Researcher: A phenylalanine on a target helix stands out at this site, beside an aspartate and near a polar loop. The target is a CBS domain-containing protein from Planctomycetota.

Target sequence: MQVKEVMTKDVATVDATATVEEAARMMADFNLGFLPVIHEQVTAGVITDRDLVVRVLAEKKDPQKTTVAQVMSPARQSPQDDSLDSGTGIATVAETCELAEAAALMDARGVRRAAVHDANYRITGIVSRADLPGAETAAHSI

Starting binder sequence: SPDERRHRERLARLQRLYKRARALGDTAPAKIATAGLARALELINGSPADDAAANRRLDQMLDEIEALIDENE

In silico complex, binder last:
Amino acid sequence: MQVKEVMTKDVATVDATATVEEAARMMADFNLGFLPVIHEQVTAGVITDRDLVVRVLAEKKDPQKTTVAQVMSPARQSPQDDSLDSGTGIATVAETCELAEAAALMDARGVRRAAVHDANYRITGIVSRADLPGAETAAHSI
Amino acid sequence: SPDERRHRERLARLQRLYKRARALGDTAPAKIATAGLARALELINGSPADDAAANRRLDQMLDEIEALIDENE
Repeated sequence: MQVKEVMTKDVATVDATATVEEAARMMADFNLGFLPVIHEQVTAGVITDRDLVVRVLAEKKDPQKTTVAQVMSPARQSPQDDSLDSGTGIATVAETCELAEAAALMDARGVRRAAVHDANYRITGIVSRADLPGAETAAHSI
Repeated sequence: SPDERRHRERLARLQRLYKRARALGDTAPAKIATAGLARALELINGSPADDAAANRRLDQMLDEIEALIDENE
């Protein structure tokens, strides 16, 4: 069974040049914990509500002058790229990734949600760790 | 598929309408339009792309939201 079979197809996006205030407002208006970031019609990365807390609020950056690009977790551009941020962002997985493999990746990265991309590295959905094998075991880990 | 393409076009339309609604400022029409767009997004995410009844409802919702925004620009 592959990730695309259990993912949420939430594809609301924000442009990389948008301000983090605009991103925060969209998250609030649509009740979203993250947004895929698009620049020039390609996936540039992802930004999470945690990124806003850690990389904007905690660092005392001006939300009206700070762009999404400055704080986002960059997208994978090739198989050799690592699209993960230092444990503060969201992981990405392929649509065709097996559920157990996706769960293992998310556990290793310490993330509860992952962005899902197609073969062209466009974001096509979100998968939650809760919807993957071993979710109860992972929740009891400290 | 043609249904999946139309679904992506509806999402793109939703996002353009959201940008226009935000440009109206902190007004009652903007809040009503934004709430409607949130419901439309839930329908996009909660229904198969080939669900004809859901697609008709979604198109009607977006048309009504656009008309509201048009009247207030």

How do they meet?

Modeller: All structures and binding effects here are computed predictions, not measurements. That phenylalanine is the target's Phe30, contacted by Leu37, Ala38 and Leu41 of the binder's second helix, while Thr34 rests on the target's Asp29. From the binder's first helix, Tyr18 and Arg22 meet the target helix, and Leu11 and Gln15 meet the loop at Val11, Ala12 and Thr13. Each trial is compared with the incumbent, the best design so far.

Researcher: True or false: the binder swaps Tyr18→Ala, Arg22→Asp and Leu41→Val together boost affinity.

Modeller: False; predicted affinity drops sharply. In the incumbent, Tyr18 lies against the target's Met26, Asp29 and Phe30 and hydrogen-bonds to Asp29, Arg22 leans on the target's Arg25, and Leu41 touches Phe30. The variant has no reliable docked arrangement. Smaller side chains may leave gaps, but no single swap can be blamed.

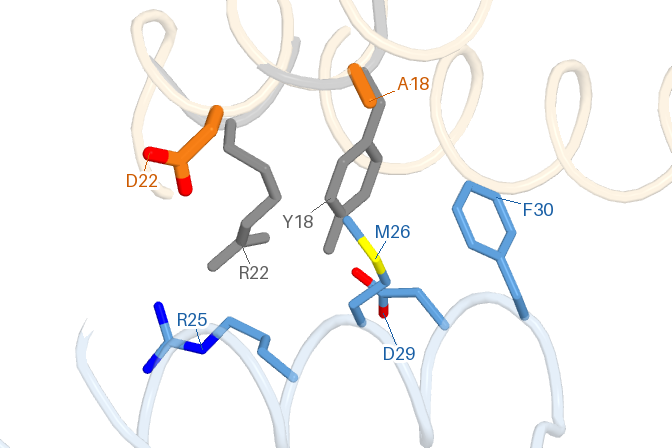
Tyr18→Ala and Arg22→Asp laid onto the incumbent's pose, with old side chains gray, new ones orange, and the target's Arg25, Met26, Asp29 and Phe30 blue. Each close-up shows one of several predicted models, with close polar atoms joined by dashes; the discussion ignores those that don't recur across predictions.

Researcher: Does Tyr18→Lys alone damage the interface?

Modeller: Yes, predicted binding suffers badly, and the binder cannot be placed with confidence. Lysine could in principle pair with the target's Asp29, but its flexible chain is probably a poor substitute for a flat ring against Met26 and Phe30.

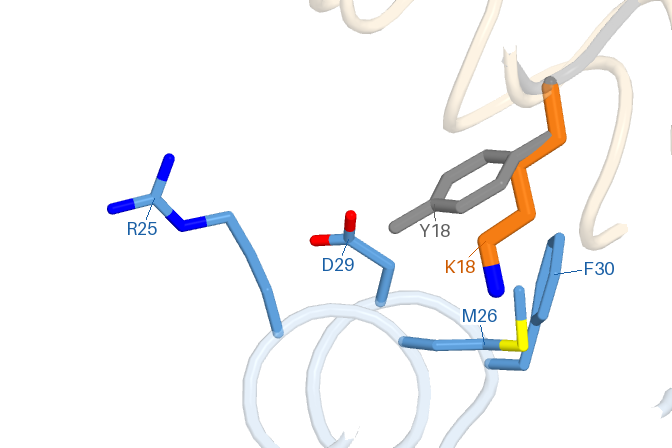
Tyr18→Lys laid onto the incumbent's pose, near the target's Met26, Asp29 and Phe30.

Researcher: Are Tyr18→Phe, Ala38→Leu and Leu41→Tyr together likely to hurt the interaction?

Modeller: Yes, severely, according to the prediction. All three original residues touch the target's Phe30, and the variant finds no convincing fit. Phenylalanine lacks the hydroxyl for bonding to Asp29, while the other swaps may crowd Phe30. These effects cannot be separated.

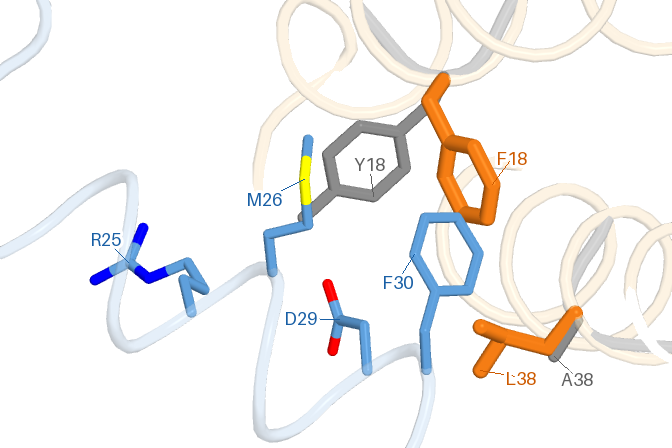
Tyr18→Phe and Ala38→Leu laid onto the incumbent's pose, near the target's Asp29 and Phe30.

Researcher: Is Asn45→Phe harmful or helpful to the complex?

Modeller: Harmful, in the prediction. The binder's Asn45 only grazes the target's Lys9, Asp10 and Val11, whereas phenylalanine settles against Thr8. The binder's Gln15 gains contact with Met26 but loses a hydrogen bond to Thr13. A bulky nonpolar ring may be ill suited to this polar loop.

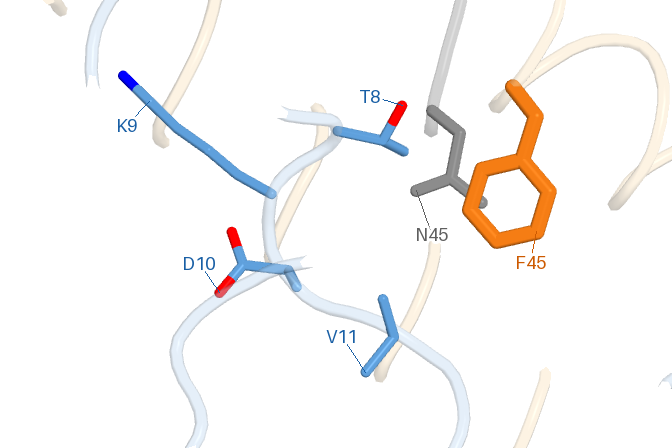
Asn45→Phe beside the target's Thr8, Lys9, Asp10 and Val11.

Researcher: How's binding affected by Arg22→Gln?

Modeller: Very negatively, as modelled. The binder's Arg22 lies along the target's Arg25, so a neutral residue might seem to relieve repulsion. Yet no dependable pose remains, which suggests that arginine's reach or charge, with the target's Asp29 nearby, outweighs that cost.

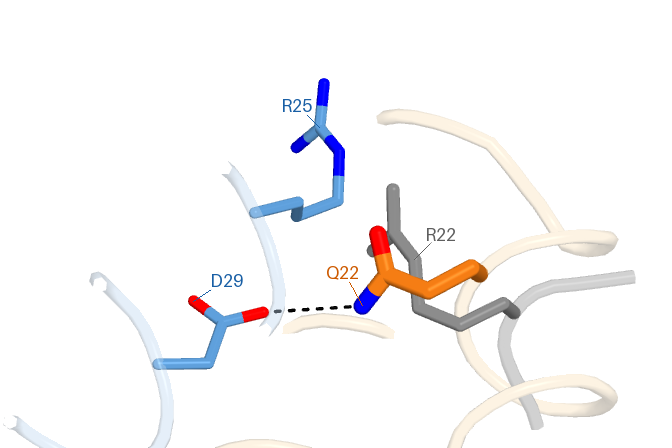
Arg22→Gln near the target's Arg25 and Asp29.

Researcher: How would you describe the impact of Tyr18→Pro?

Modeller: Strongly negative, the prediction says, with no trustworthy placement. Proline offers neither tyrosine's broad surface nor its hydrogen bond to the target's Asp29. It also lacks a backbone amide hydrogen and may distort the binder's first helix.

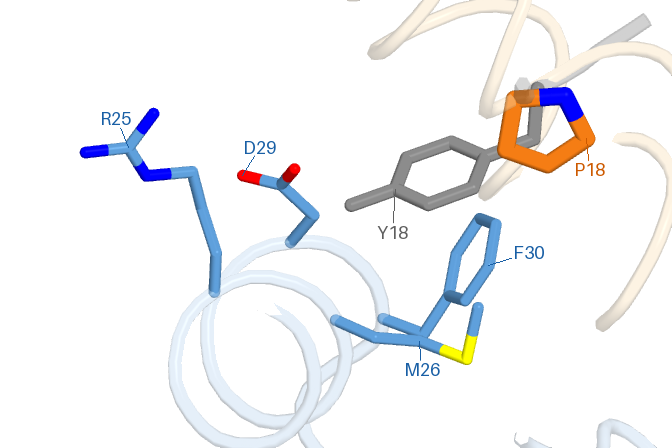
Tyr18→Pro laid onto the incumbent's pose, near the target's Met26, Asp29 and Phe30.

Researcher: True or false: Arg22→His boosts affinity.

Modeller: False; predicted affinity falls steeply. Arginine's contact with the target's Arg25 gives way to an uncertain pose. Histidine is shorter and mostly neutral, so, as with glutamine, the missing length or positive charge may be responsible.

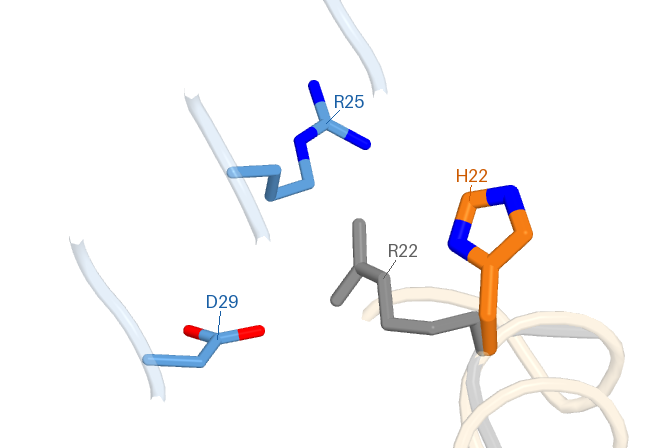
Arg22→His near the target's Arg25 and Asp29.

Researcher: Does Ala52→Pro damage the interface?

Modeller: No, it is predicted to benefit binding, and this variant becomes the incumbent. Neither residue makes lasting contact with the target. Elsewhere, the binder's Glu4 gains a salt bridge with the target's Lys9, and its His7 meets Asp10. Proline may steady the start of the binder's third helix, but its own contacts do not explain the gain.

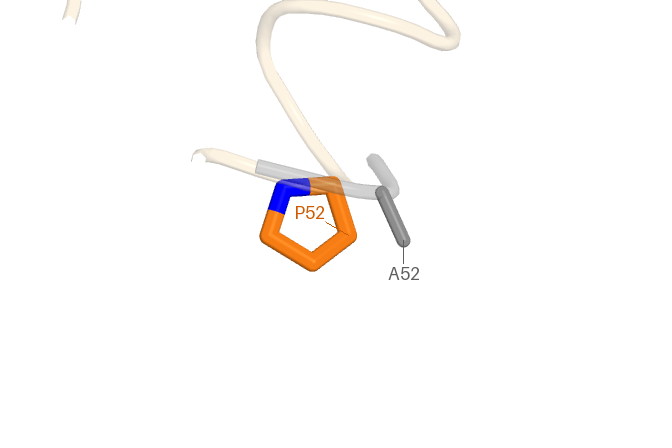
Ala52→Pro, with no target residue close enough to be drawn.

Researcher: Is Leu11→Phe likely to hurt the interaction?

Modeller: Yes, the prediction is that it hurts. Both side chains rest on the target's Asp10, Val11 and Ala12, but the binder's His7 now loses touch with Asp10, and its Gln15 with Ala12. The larger ring may nudge its neighbours off the loop.

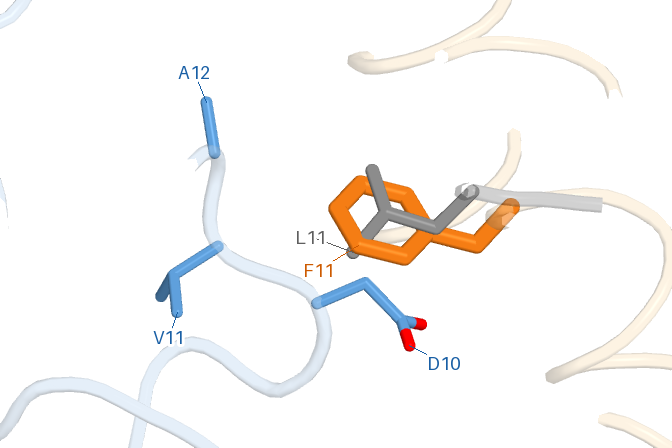
Leu11→Phe against the target's Asp10, Val11 and Ala12.

Researcher: Is Arg22→Lys harmful or helpful?

Modeller: Harmful, as computed. Lysine trades contact with the target's Arg25 for a salt bridge to Asp29, while the binder's His7 comes away from Asp10 and its Leu37 from Phe30. The pose survives, unlike with glutamine or histidine, so positive charge probably matters. Arginine's broad, flat tip may add packing that lysine cannot.

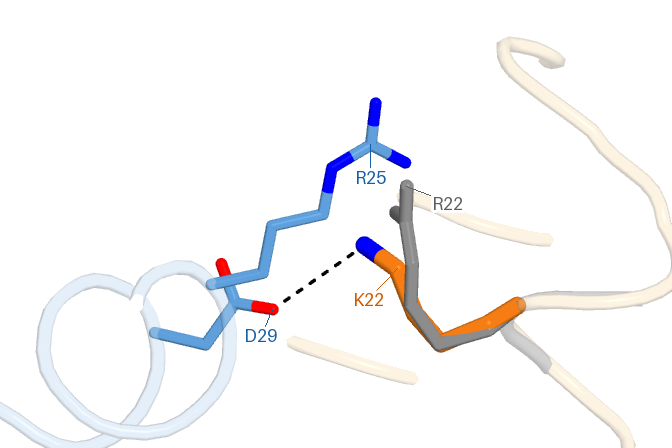
Arg22→Lys near the target's Arg25 and Asp29.

Researcher: How's binding affected by Leu11→Lys, Tyr18→Gln and Arg22→Met together?

Modeller: Very negatively, in the prediction, and no clear docking emerges. The binder gives up a nonpolar contact with the target loop, the ring against Met26 and Phe30, and the positive charge near Asp29. Any of these could contribute.

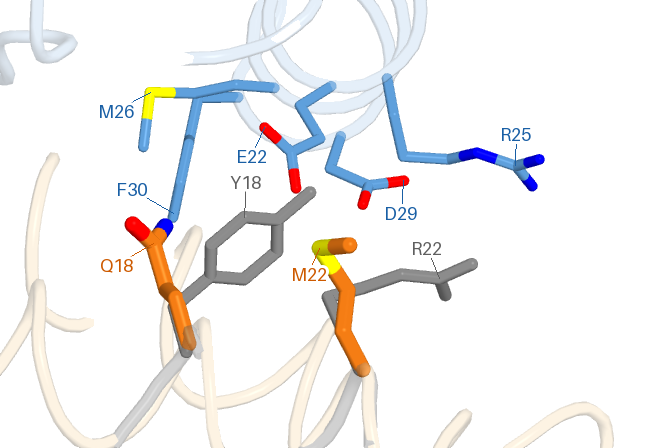
Tyr18→Gln and Arg22→Met laid onto the incumbent's pose, near the target's Arg25, Met26, Asp29 and Phe30.

Researcher: How would you describe the impact of Gln15→Tyr?

Modeller: Heavily negative, as predicted. The binder's Gln15 sits against the target's Ala12 and hydrogen-bonds to the backbone of Thr13. With tyrosine, the binder's position is unresolved. A rigid ring probably cannot reproduce that bond in the space a slender amide occupies.

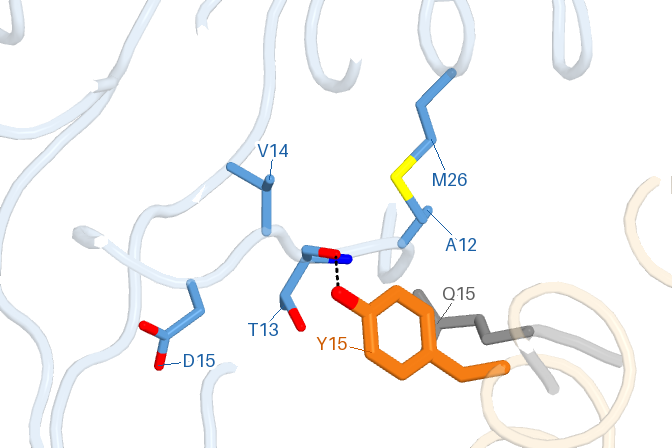
Gln15→Tyr near the target's Ala12, Thr13 and Met26.

Researcher: True or false: Asn45→Gln boosts affinity.

Modeller: True, predicted affinity goes up, and the swap joins Pro52 in the incumbent. By now the binder's Asn45 touches the target's Thr8. Glutamine keeps that contact and adds a hydrogen bond to the backbone of Asp10, although the binder's His7 loses contact with that residue. The extra methylene probably brings the amide within reach of a bond that phenylalanine cannot make.

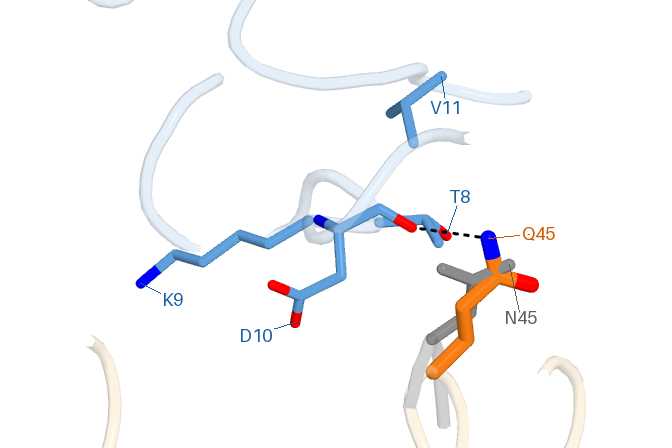
Asn45→Gln beside the target's Thr8, Lys9, Asp10 and Val11.

Researcher: Does Ile44→Leu damage the interface?

Modeller: No, predicted binding holds about level, and the incumbent keeps Ile44. Either isomer rests on the target's Asp10, suggesting that the exact branching matters little here.

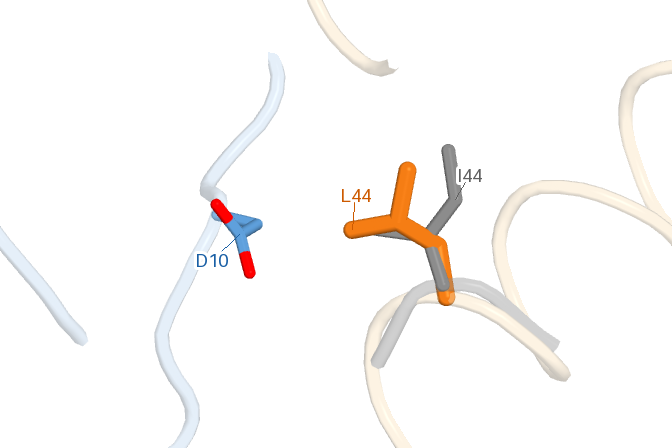
Ile44→Leu against the target's Asp10.

Researcher: Are Glu4→Asp, Thr34→Ile and Glu73→Gln together likely to hurt the interaction?

Modeller: No, they are predicted to help, and all three enter the incumbent. The shorter Asp4 loses the salt bridge and merely brushes the target's Lys9. Ile34 lies against the target's Asp29, as threonine does, and binder position 73 has no persistent target contact either way. Meanwhile, the binder's Arg22 gains a salt bridge with Asp29. That pairing may explain the gain, but no individual swap can take the credit.

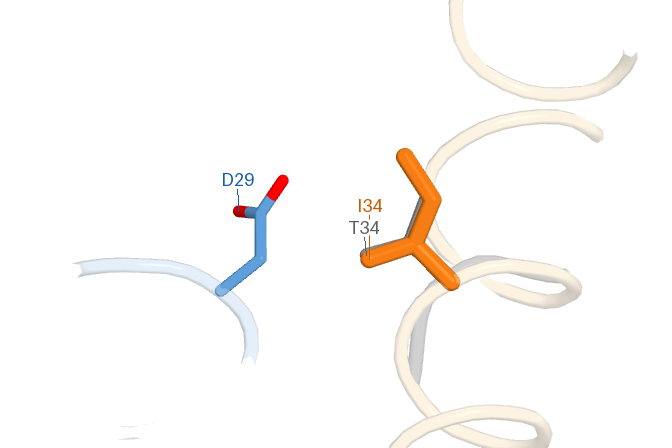
Thr34→Ile against the target's Asp29.

Researcher: Is Leu14→Ile harmful or helpful?

Modeller: Harmful, by the prediction, so Leu14 stays. Both binder side chains touch the target's Phe30, so the contacts do not explain the loss. Isoleucine branches closer to the backbone and may fit the ring or the helix less comfortably.

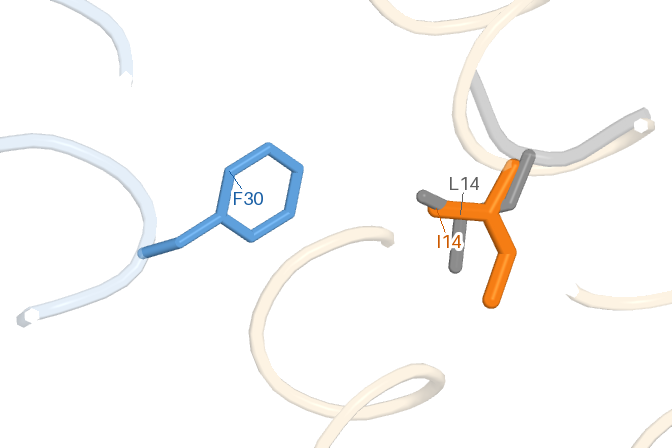
Leu14→Ile against the target's Phe30.

Researcher: Which design is best overall?

Modeller: The one carrying Glu4→Asp, Thr34→Ile, Asn45→Gln, Ala52→Pro and Glu73→Gln. It is predicted to bind far better than the start, with a confidently modelled interface.

Final binder sequence: SPDDRRHRERLARLQRLYKRARALGDTAPAKIAIAGLARALELIQGSPADDPAANRRLDQMLDEIEALIDENQ

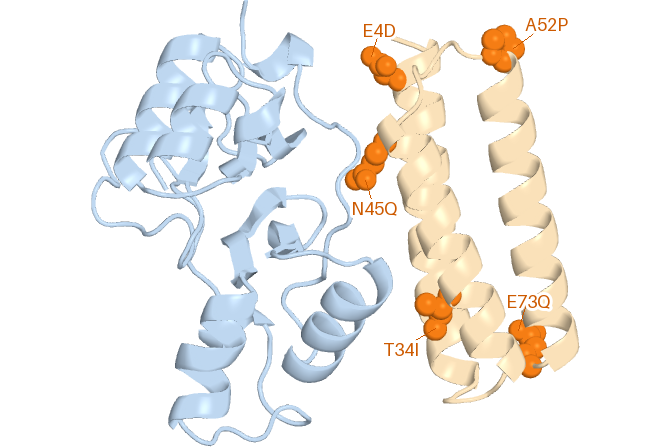
The final complex, with the target pale blue, the binder pale orange and side chains that differ from the start as orange spheres.

Researcher: What does this target want from a binder?

Modeller: The predictions favor surrounding the target's Phe30 with the binder's Leu14, Leu37, Ala38 and Leu41. They favor tyrosine at binder position 18, covering Met26 and Phe30 while hydrogen-bonding to Asp29 and the Met26 backbone. Arginine is preferred at 22, where it lies along Arg25 and pairs with Asp29, beside the binder's Ile34.

Along the target loop, they favor glutamines at binder positions 15 and 45 to reach the backbone of Thr13 and Asp10, leucine at 11, and isoleucine or leucine at 44. Away from the interface, proline is preferred at 52. They disfavor aromatic rings at 11, 15 and 45, isoleucine at 14, and every replacement tried for Tyr18 or Arg22.